The binder covered a mostly helical surface of an HTH cro/C1-type domain-containing protein from Capnocytophaga, where a hydrophobic patch lay between charged side chains. The binder was a nanobody, with three binding loops (CDR1 to CDR3) on a supporting framework. All structures and effects on binding described here came from computation, not experiment.

Target sequence: MISRIYLTFAIRNETKKKQSSEIKIKAKRKMRVVKIKNEVLEKLKEDERAIAHLFLKTNVPITTLKRWITANDEKLTMYGVLLAISEITQTEITEIVEIEES

Starting nanobody: DVQLVESGGGLVNPGGSLRLSCAASGRTSSRLFMGWFRQAPGKEREFVVAILDNGYIDDAVSLEGRFTISRDNAKNTVYLQINSLRPEDTAVYYCASLYIDSSPDSKGRENEVYWGQGTLVTVSS

Here is the predicted structure of the unmutated complex.
């Protein structure tokens, strides 16, 4: 019960890699990361009680949660954390995350 | 300097009840929640229930409502009523409180969560 959304994104990206494996020798490999959408991050920042709820639900230290939110750290997309964010913001997981290519 | 002192733990029979207390002293302002966690032998500490400064109560879904928190603001104390006790409820119960840190990029390892010493609840099997 790792996030089905994360697995779906990974599978789609793996399919795209197959055809171009030899061609990619010429180009830098782009990193694909799953991130929290900015609008969801802003909801978390607006309510100090959101941090408390995250701590209560995830047992991640408060200072760590603050650093993750400030940096939009990809650890926010760990399954247990996503479930907590979904509950706090009343938002489906599919609407919480997005894929960034850097 | 915040101190949390739990009391009320002890040995009970299955199906019984206990009421735990946690009295806070020291800092009284900017407290965002007070609540309860527990840790059974060999397991990670897990969330039980907390009451936030606005009165909202957040509880662990898996505990089926058997755990009830109440608050006495005049005494800076929260209580945990544990009903229908089961052997798997055997654990050290810890009181926790969180104070507001308005800095989104707070420095270092200061975790604003304060913990009590714990009180042991043993449910005989």
């Amino acid at each position: 019960m790792i996030s089905r959304i994360y697995l779906t994104f990974a599978i789609r990206n793996e399919t795209k890699k197959k055809q171009s494996s030899e061609i990619k020798i010429k180009a830098k490999r782009k990193m694909r990361v799953v991130k929290i959408k900015n609008e969801v991050l802003e909801k978390l920042k607006e309510d100090e009680r959101a941090i408390a709820h995250l701590f209560l639900k995830t047992n991640v230290p408060i200072t760590t949660l603050k650093r993750w939110i400030t940096a939009n750290d990809e650890k926010l997309t760990m399954y247990g954390v996503l479930l907590a964010i979904s509950e706090i913001t009343q938002t489906e997981i599919t609407e919480i995350v997005e894929i960034e290519e850097s | 300097d915040v101190q949390l002192v739990e009391s009320g733990g002890g040995l009970v029979n299955p199906g019984g009840s206990l009421r735990l207390s946690c009295a806070a002293s020291g800092r009284t302002s900017s407290r965002l929640f007070m609540g309860w966690f527990r840790q059974a032998p060999g397991k990670e500490r897990e969330f039980v229930v907390a009451i936030l400064d606005n009165g909202y109560i957040d509880d662990a879904v898996s505990l089926e409502g058997r755990f009830t928190i109440s608050r006495d603001n005049a005494k800076n104390t929260v209580y945990l009523q544990i009903n229908s006790l089961r052997p798997e409820d055997t654990a050290v119960y810890y009181c926790a409180s969180l104070y507001i840190d308005s800095s989104p990029d707070s420095k270092g390892r200061e975790n604003e969560v304060y913990w009590g010493q714990g009180t042991l609840v043993t449910v005989s099997s």

Numbering is sequential along each chain rather than by an antibody scheme, and residues belong to the binder unless marked as the target's. In the starting design, which served as the first lead, CDR1 F33 and framework F37, F47 and W115 together covered target A52, F55 and L56. At the rim, CDR2 D53 and D58 formed salt bridges with target R49 and K57, respectively.

## Variant 1: positions 32 and 111

Variant L32->W + N111->I behaved in prediction as a severely compromised binder relative to the start. CDR1 L32 had rested against target E48, R49 and A52, while CDR3 N111 had grazed target I62 and T63. No reliable pose emerged. Tryptophan may have been too bulky, but either swap could have been responsible.

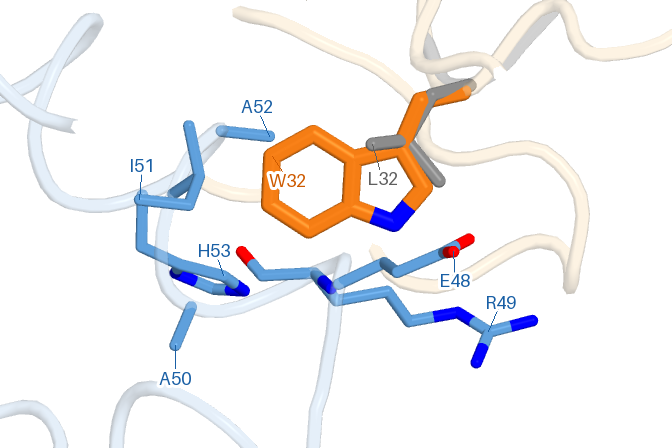
L32->W is overlaid on the earlier pose near target E48, R49 and A52, with the old side chain gray, the new one orange and target residues blue. Only one of the repeated predictions is pictured each time, with dashes for its possible hydrogen bonds; the text counts only contacts that most of the models share.

## Variant 2: positions 52 and 106

The L52->G + S106->A variant was predicted to bind far less avidly than the current lead. CDR2 L52 had leaned on target R49 and H53, whereas CDR3 S106 had no consistent partner. The variant could not be placed with confidence. Glycine, which removes the side chain and loosens the backbone, was the likelier cause.

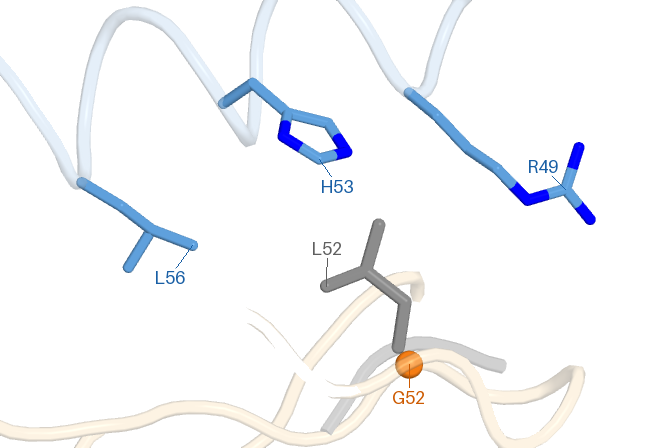
L52->G is overlaid on the earlier pose beside target R49, H53 and L56.

## Variant 3: positions 103 and 113

S103->G + V113->Y against the current lead gave a large predicted advantage to the lead. Of these CDR3 residues, only V113 had steadily touched the target, at its F55. The new pose was uncertain, so crowding by the larger, more polar tyrosine remained a conjecture.

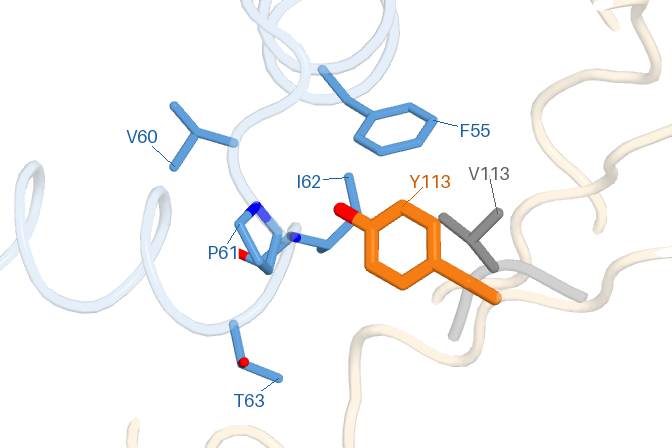
V113->Y is overlaid on the earlier pose near target F55 and I62.

## Variant 4: positions 111 and 113

Variant N111->Y + V113->L was modelled as a greatly improved binder and became the current lead. Where asparagine had hardly reached the surface, Y111 lay against target I51, I62 and K66, and L113 kept the contact with target F55. Nearby, S106 met target K45, and R109 hydrogen-bonded to target K45 and K66. An aromatic ring suits such aliphatic neighbours and may have helped seat CDR3, although the two swaps were not separated.

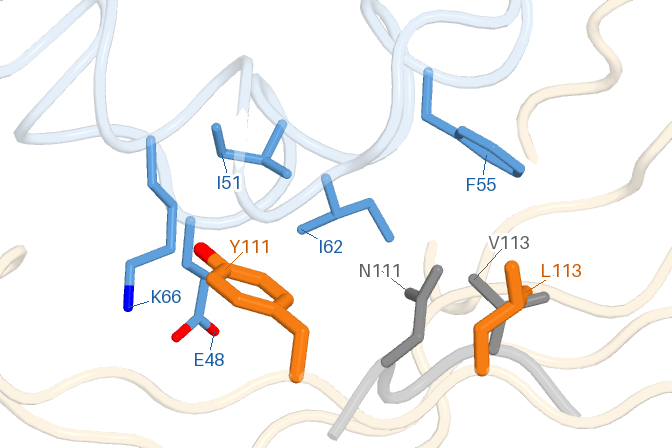
N111->Y + V113->L is shown near target I51, F55, I62 and K66, with the old binder overlaid on the new pose.

## Variant 5: positions 32 and 109

The L32->I + R109->L variant was expected to bind much less avidly than the current lead. I32 turned a glancing contact with target R49 into packing. L109 kept its backbone hydrogen bond to target K66 but lost arginine's bond to the target K45 backbone and its contact with target E48. S106 also left target K45. Leucine's side chain cannot donate hydrogen bonds, which probably loosened the loop.

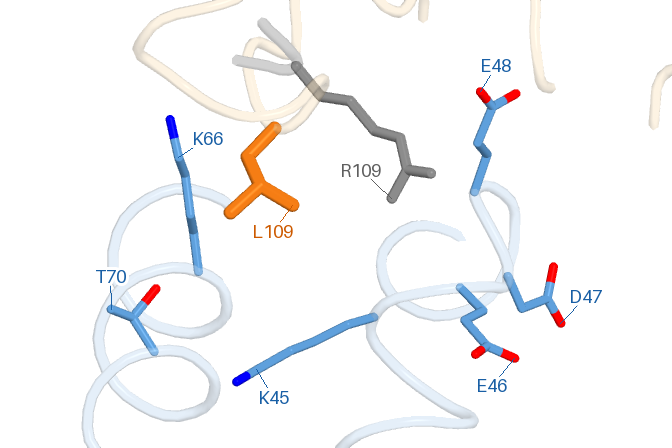
R109->L is shown with target K45, E48 and K66.

## Variant 6: positions 56 and 58

Y56->R + D58->I against the current lead gave the computed advantage to the variant, and both CDR2 swaps were kept. Y56 had lacked a stable partner in the lead, whereas R56 hydrogen-bonded to the backbone of target E87. I58 traded a hydrogen bond to target H53 and a salt bridge with target K57 for packing against both, while L52 left target H53. Histidine's ring and lysine's carbon chain can both accommodate a hydrophobic neighbour, so either swap might have helped.

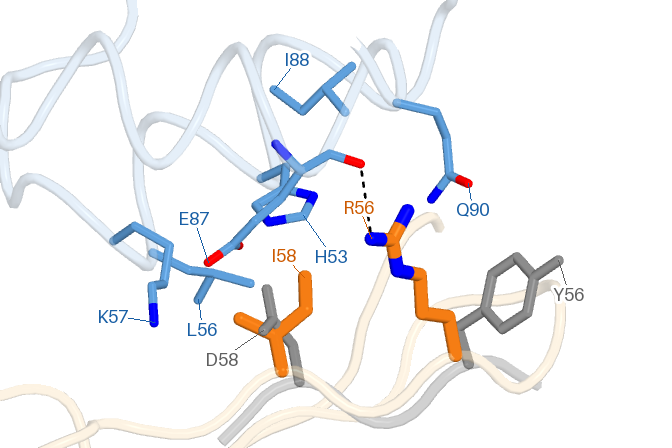
Y56->R + D58->I is shown with target H53, K57 and E87.

## Variant 7: positions 54 and 100

Variant N54->D + I100->V was modelled as equivalent to the current lead and was not kept. CDR2 D54 added a salt bridge to the existing contact with target R49, but the shorter CDR3 V100 nearly lost target E48. R56 also came close to the like charge of target R49. Gains and losses may have cancelled.

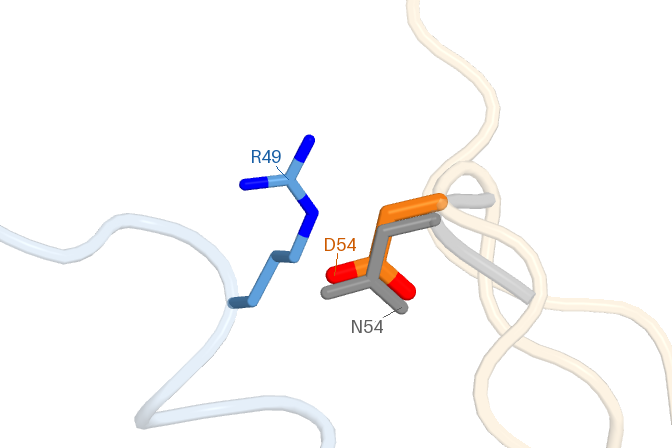
N54->D is shown beside target R49.

## Variant 8: positions 58 and 111

The I58->D + Y111->D variant was predicted to bind far less avidly than the current lead. D58 replaced packing on target H53 and K57 with a hydrogen bond to the histidine. D111 lost all of tyrosine's contacts, I100 and R109 left target E48, and R109 lost its bond to target K45. Beyond the reversal at 58, a short, charged side chain probably suited target I51 and I62 poorly.

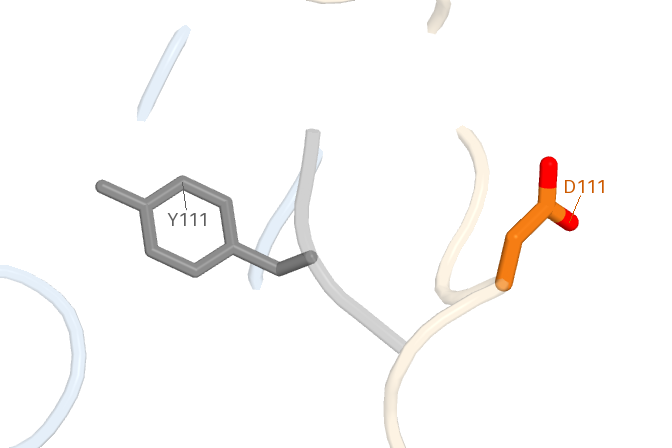
Y111->D is shown with the old binder overlaid on the new pose and no target residue near enough to draw.

## Variant 9: positions 32 and 100

L32->I + I100->L against the current lead was a predicted tie, and the lead stayed. Position 32 shifted from target A52 to target R49, L100 still touched target E48, and Y111 gained a hydrogen bond to that glutamate's backbone. Both swaps preserved size and hydrophobicity, which plausibly explained the tolerance.

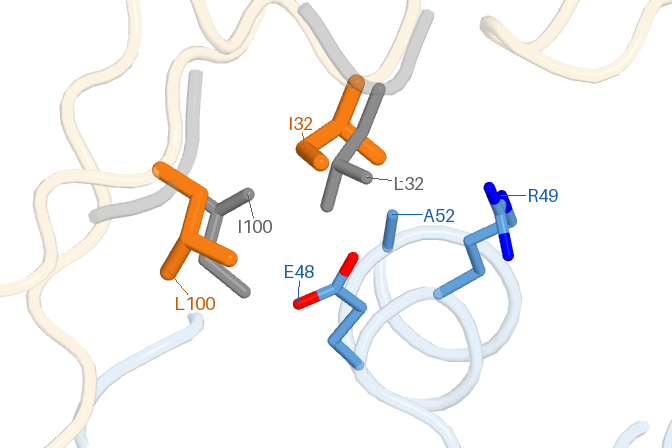
L32->I + I100->L is shown with target E48, R49 and A52.

## Variant 10: positions 52 and 112

Variant L52->F + E112->Y behaved in prediction as an improved binder and became the current lead. L52 had only brushed target R49 and L56, but F52 packed against both and against target A52, which L32 gave up. Y111 also bonded to the target E48 backbone. The larger ring may have filled the space better. CDR3 position 112 made no steady contact before or after, though an indirect contribution remained possible.

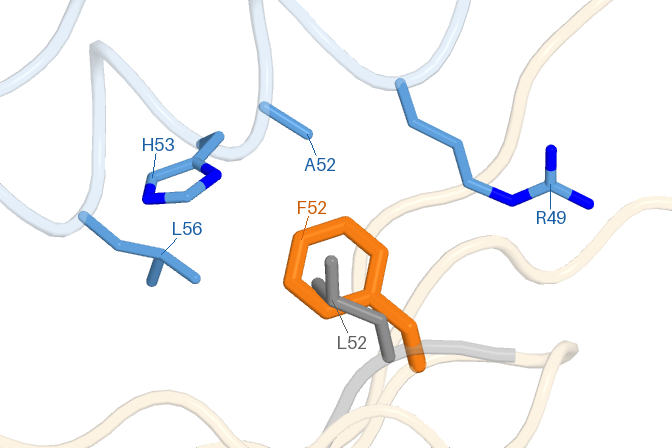
L52->F is shown with target R49, A52 and L56.

## Variant 11: positions 50 and 53

The A50->T + D53->W variant was expected to bind much less avidly than the current lead. In CDR2, T50 touched target L56 as alanine had. W53 merely skimmed target R49, the salt bridge was gone, and N54 lost that arginine too. The missing charge pair was the most apparent explanation, although threonine may also have fitted poorly.

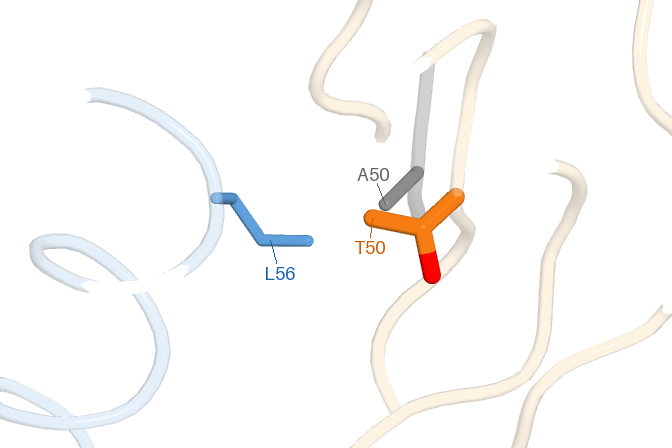
A50->T is shown beside target L56.

## Variant 12: positions 52 and 58

F52->L + I58->L against the current lead was a computed tie, so neither swap was kept. L52 only grazed target R49 and L56, and L58 held target H53 but not target K57. Y111 lost its hydrogen bond. New contacts may have compensated: L32 met target A52, K107 met target T70, and R109 formed a salt bridge with target E48. The tie cautioned against crediting F52 alone for the earlier gain.

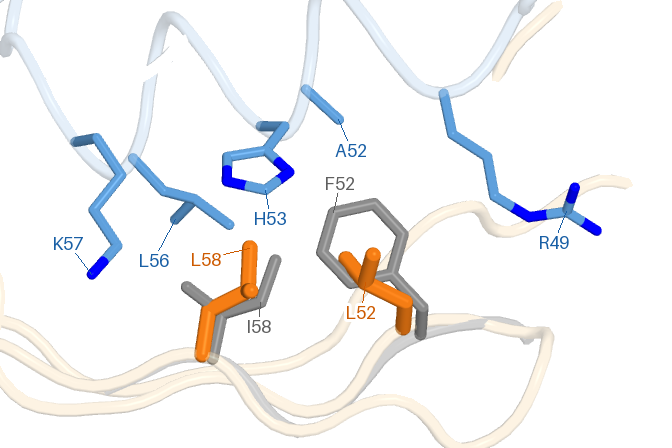
F52->L + I58->L is shown with target R49, H53, L56 and K57.

## Variant 13: positions 54 and 107

Variant N54->D + K107->E was modelled as equivalent to the current lead, which stayed. D54 exchanged packing on target R49 for a salt bridge. CDR3 E107 hydrogen-bonded to and rested on target T70, which lysine had scarcely reached. These polar contacts brought no clear gain, perhaps because they only repaid the cost of displacing water.

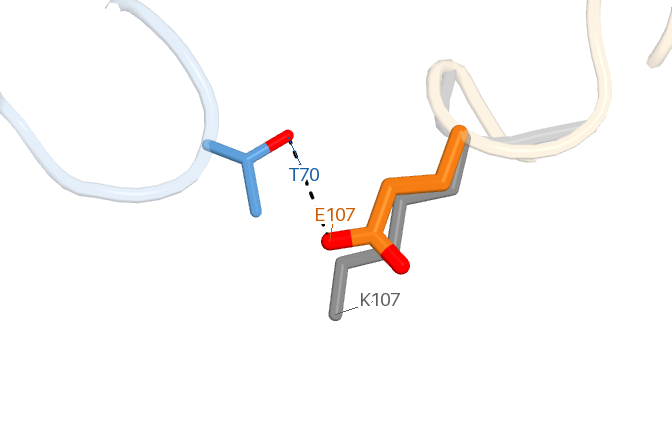
K107->E is shown beside target T70.

## Variant 14: positions 50 and 98

The A50->I + L98->F variant was predicted to bind far less avidly than the current lead. A50 had sat against target L56, and CDR3 L98 against target A52 and I62. No dependable pose was found. Both swaps added bulk over the hydrophobic patch, so either may have overfilled it.

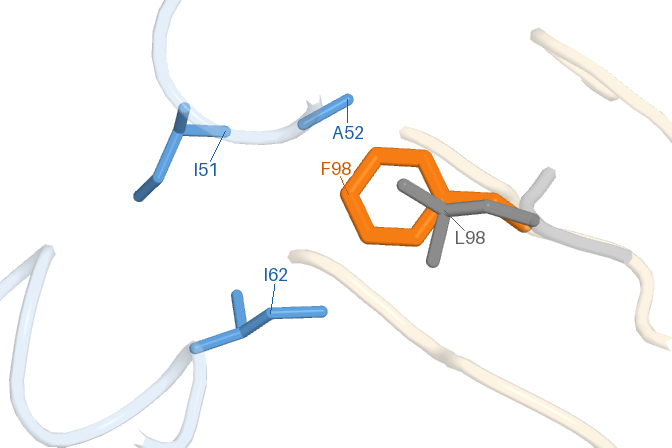
L98->F is shown with target I51, A52 and I62.

## Variant 15: positions 32 and 53

L32->I + D53->K against the current lead gave the predicted advantage to the lead. Position 32 remained in only light contact. K53 lost aspartate's salt bridge with target R49 and found no other partner, and N54 again left the arginine. Together with variant 11, this suggested a preference for negative charge at 53.

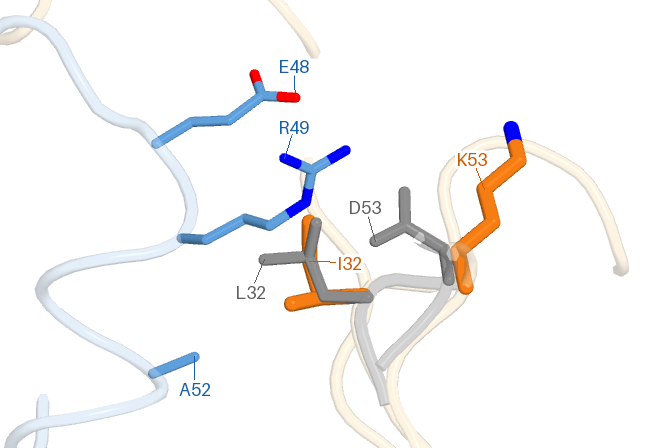
L32->I + D53->K is shown with target E48, R49 and A52.

## Variant 16: positions 33 and 109

Variant F33->Y + R109->Y was modelled as a compromised binder relative to the current lead. Y33 kept target A52 and L56 but lost target F55. Y109 kept target E48 and K66 but lost the bond to the target K45 backbone. A50, S102 and S106 also parted from target L56, E48 and K45, respectively. Either a hydroxyl in the hydrophobic patch or the loss of arginine could have been responsible.

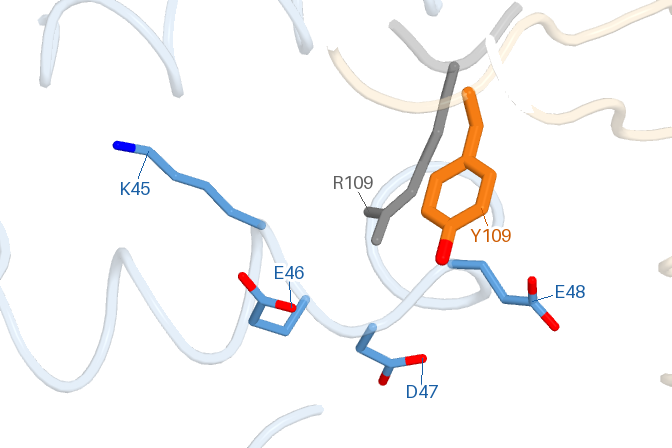
R109->Y is shown with target K45 through E48.

## Variant 17: positions 111 and 113

The Y111->K + L113->V variant was expected to bind less avidly than the current lead. V113 still touched target F55. K111 retained target I51 and I62 but lost target K66 and the bond to the target E48 backbone. Both K111 and R109 formed salt bridges with target E48, yet S102 lost its bond there, and S106 and R109 left target K45. The new charge pairs apparently could not make up for the lost ring, the smaller side chain at 113, or both.

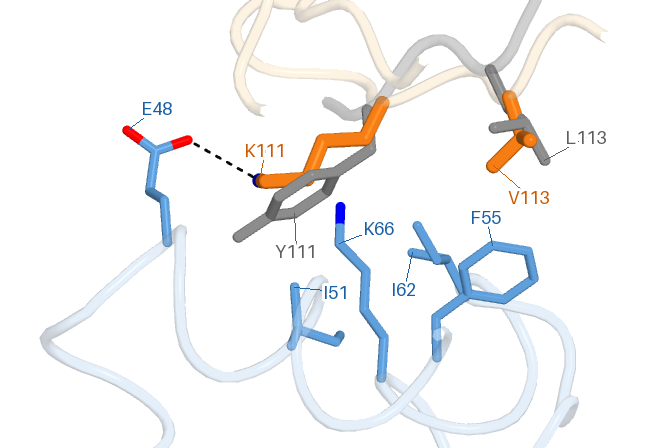
Y111->K + L113->V is shown with target E48, I51, F55, I62 and K66.

## The best design and the target's preferences

Variant 10 was the best design, with a confidently modelled interface and far better predicted binding than the start. It carried L52->F + Y56->R + D58->I + N111->Y + E112->Y + V113->L, although neither R56 nor Y112 made a steady target contact in this complex.

Final sequence: DVQLVESGGGLVNPGGSLRLSCAASGRTSSRLFMGWFRQAPGKEREFVVAIFDNGRIIDAVSLEGRFTISRDNAKNTVYLQINSLRPEDTAVYYCASLYIDSSPDSKGREYYLYWGQGTLVTVSS

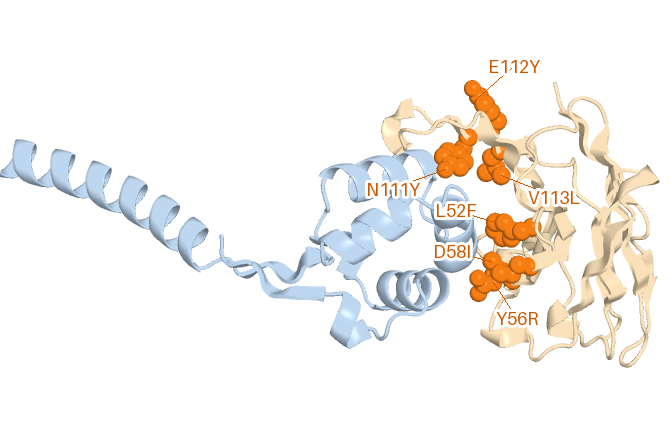
The whole final complex is shown with the target pale blue, the binder pale orange and the side chains changed from the start as orange spheres.

The predictions favored a closely fitted hydrophobic cover over target A52, F55, L56 and I62, supplied by F33, F37, F47, A50, L98 and L113. Beside it, they favored tyrosine at 111, against target I51, I62 and K66, and hydrophobic side chains at 52 and 58. At the rim, they favored aspartate at 53 to pair with target R49 and arginine at 109 to reach the target K45 backbone. Conservative swaps at 100 and acidic residues at 54 and 107 appeared tolerated without clear benefit.

The predictions disfavored variants with extra bulk at 32, 50 or 98, tyrosine at 33 or 113, glycine at 52, a charge at 111, or a replacement for D53 or R109. Because every variant carried two swaps, each of these single-position preferences remained an inference.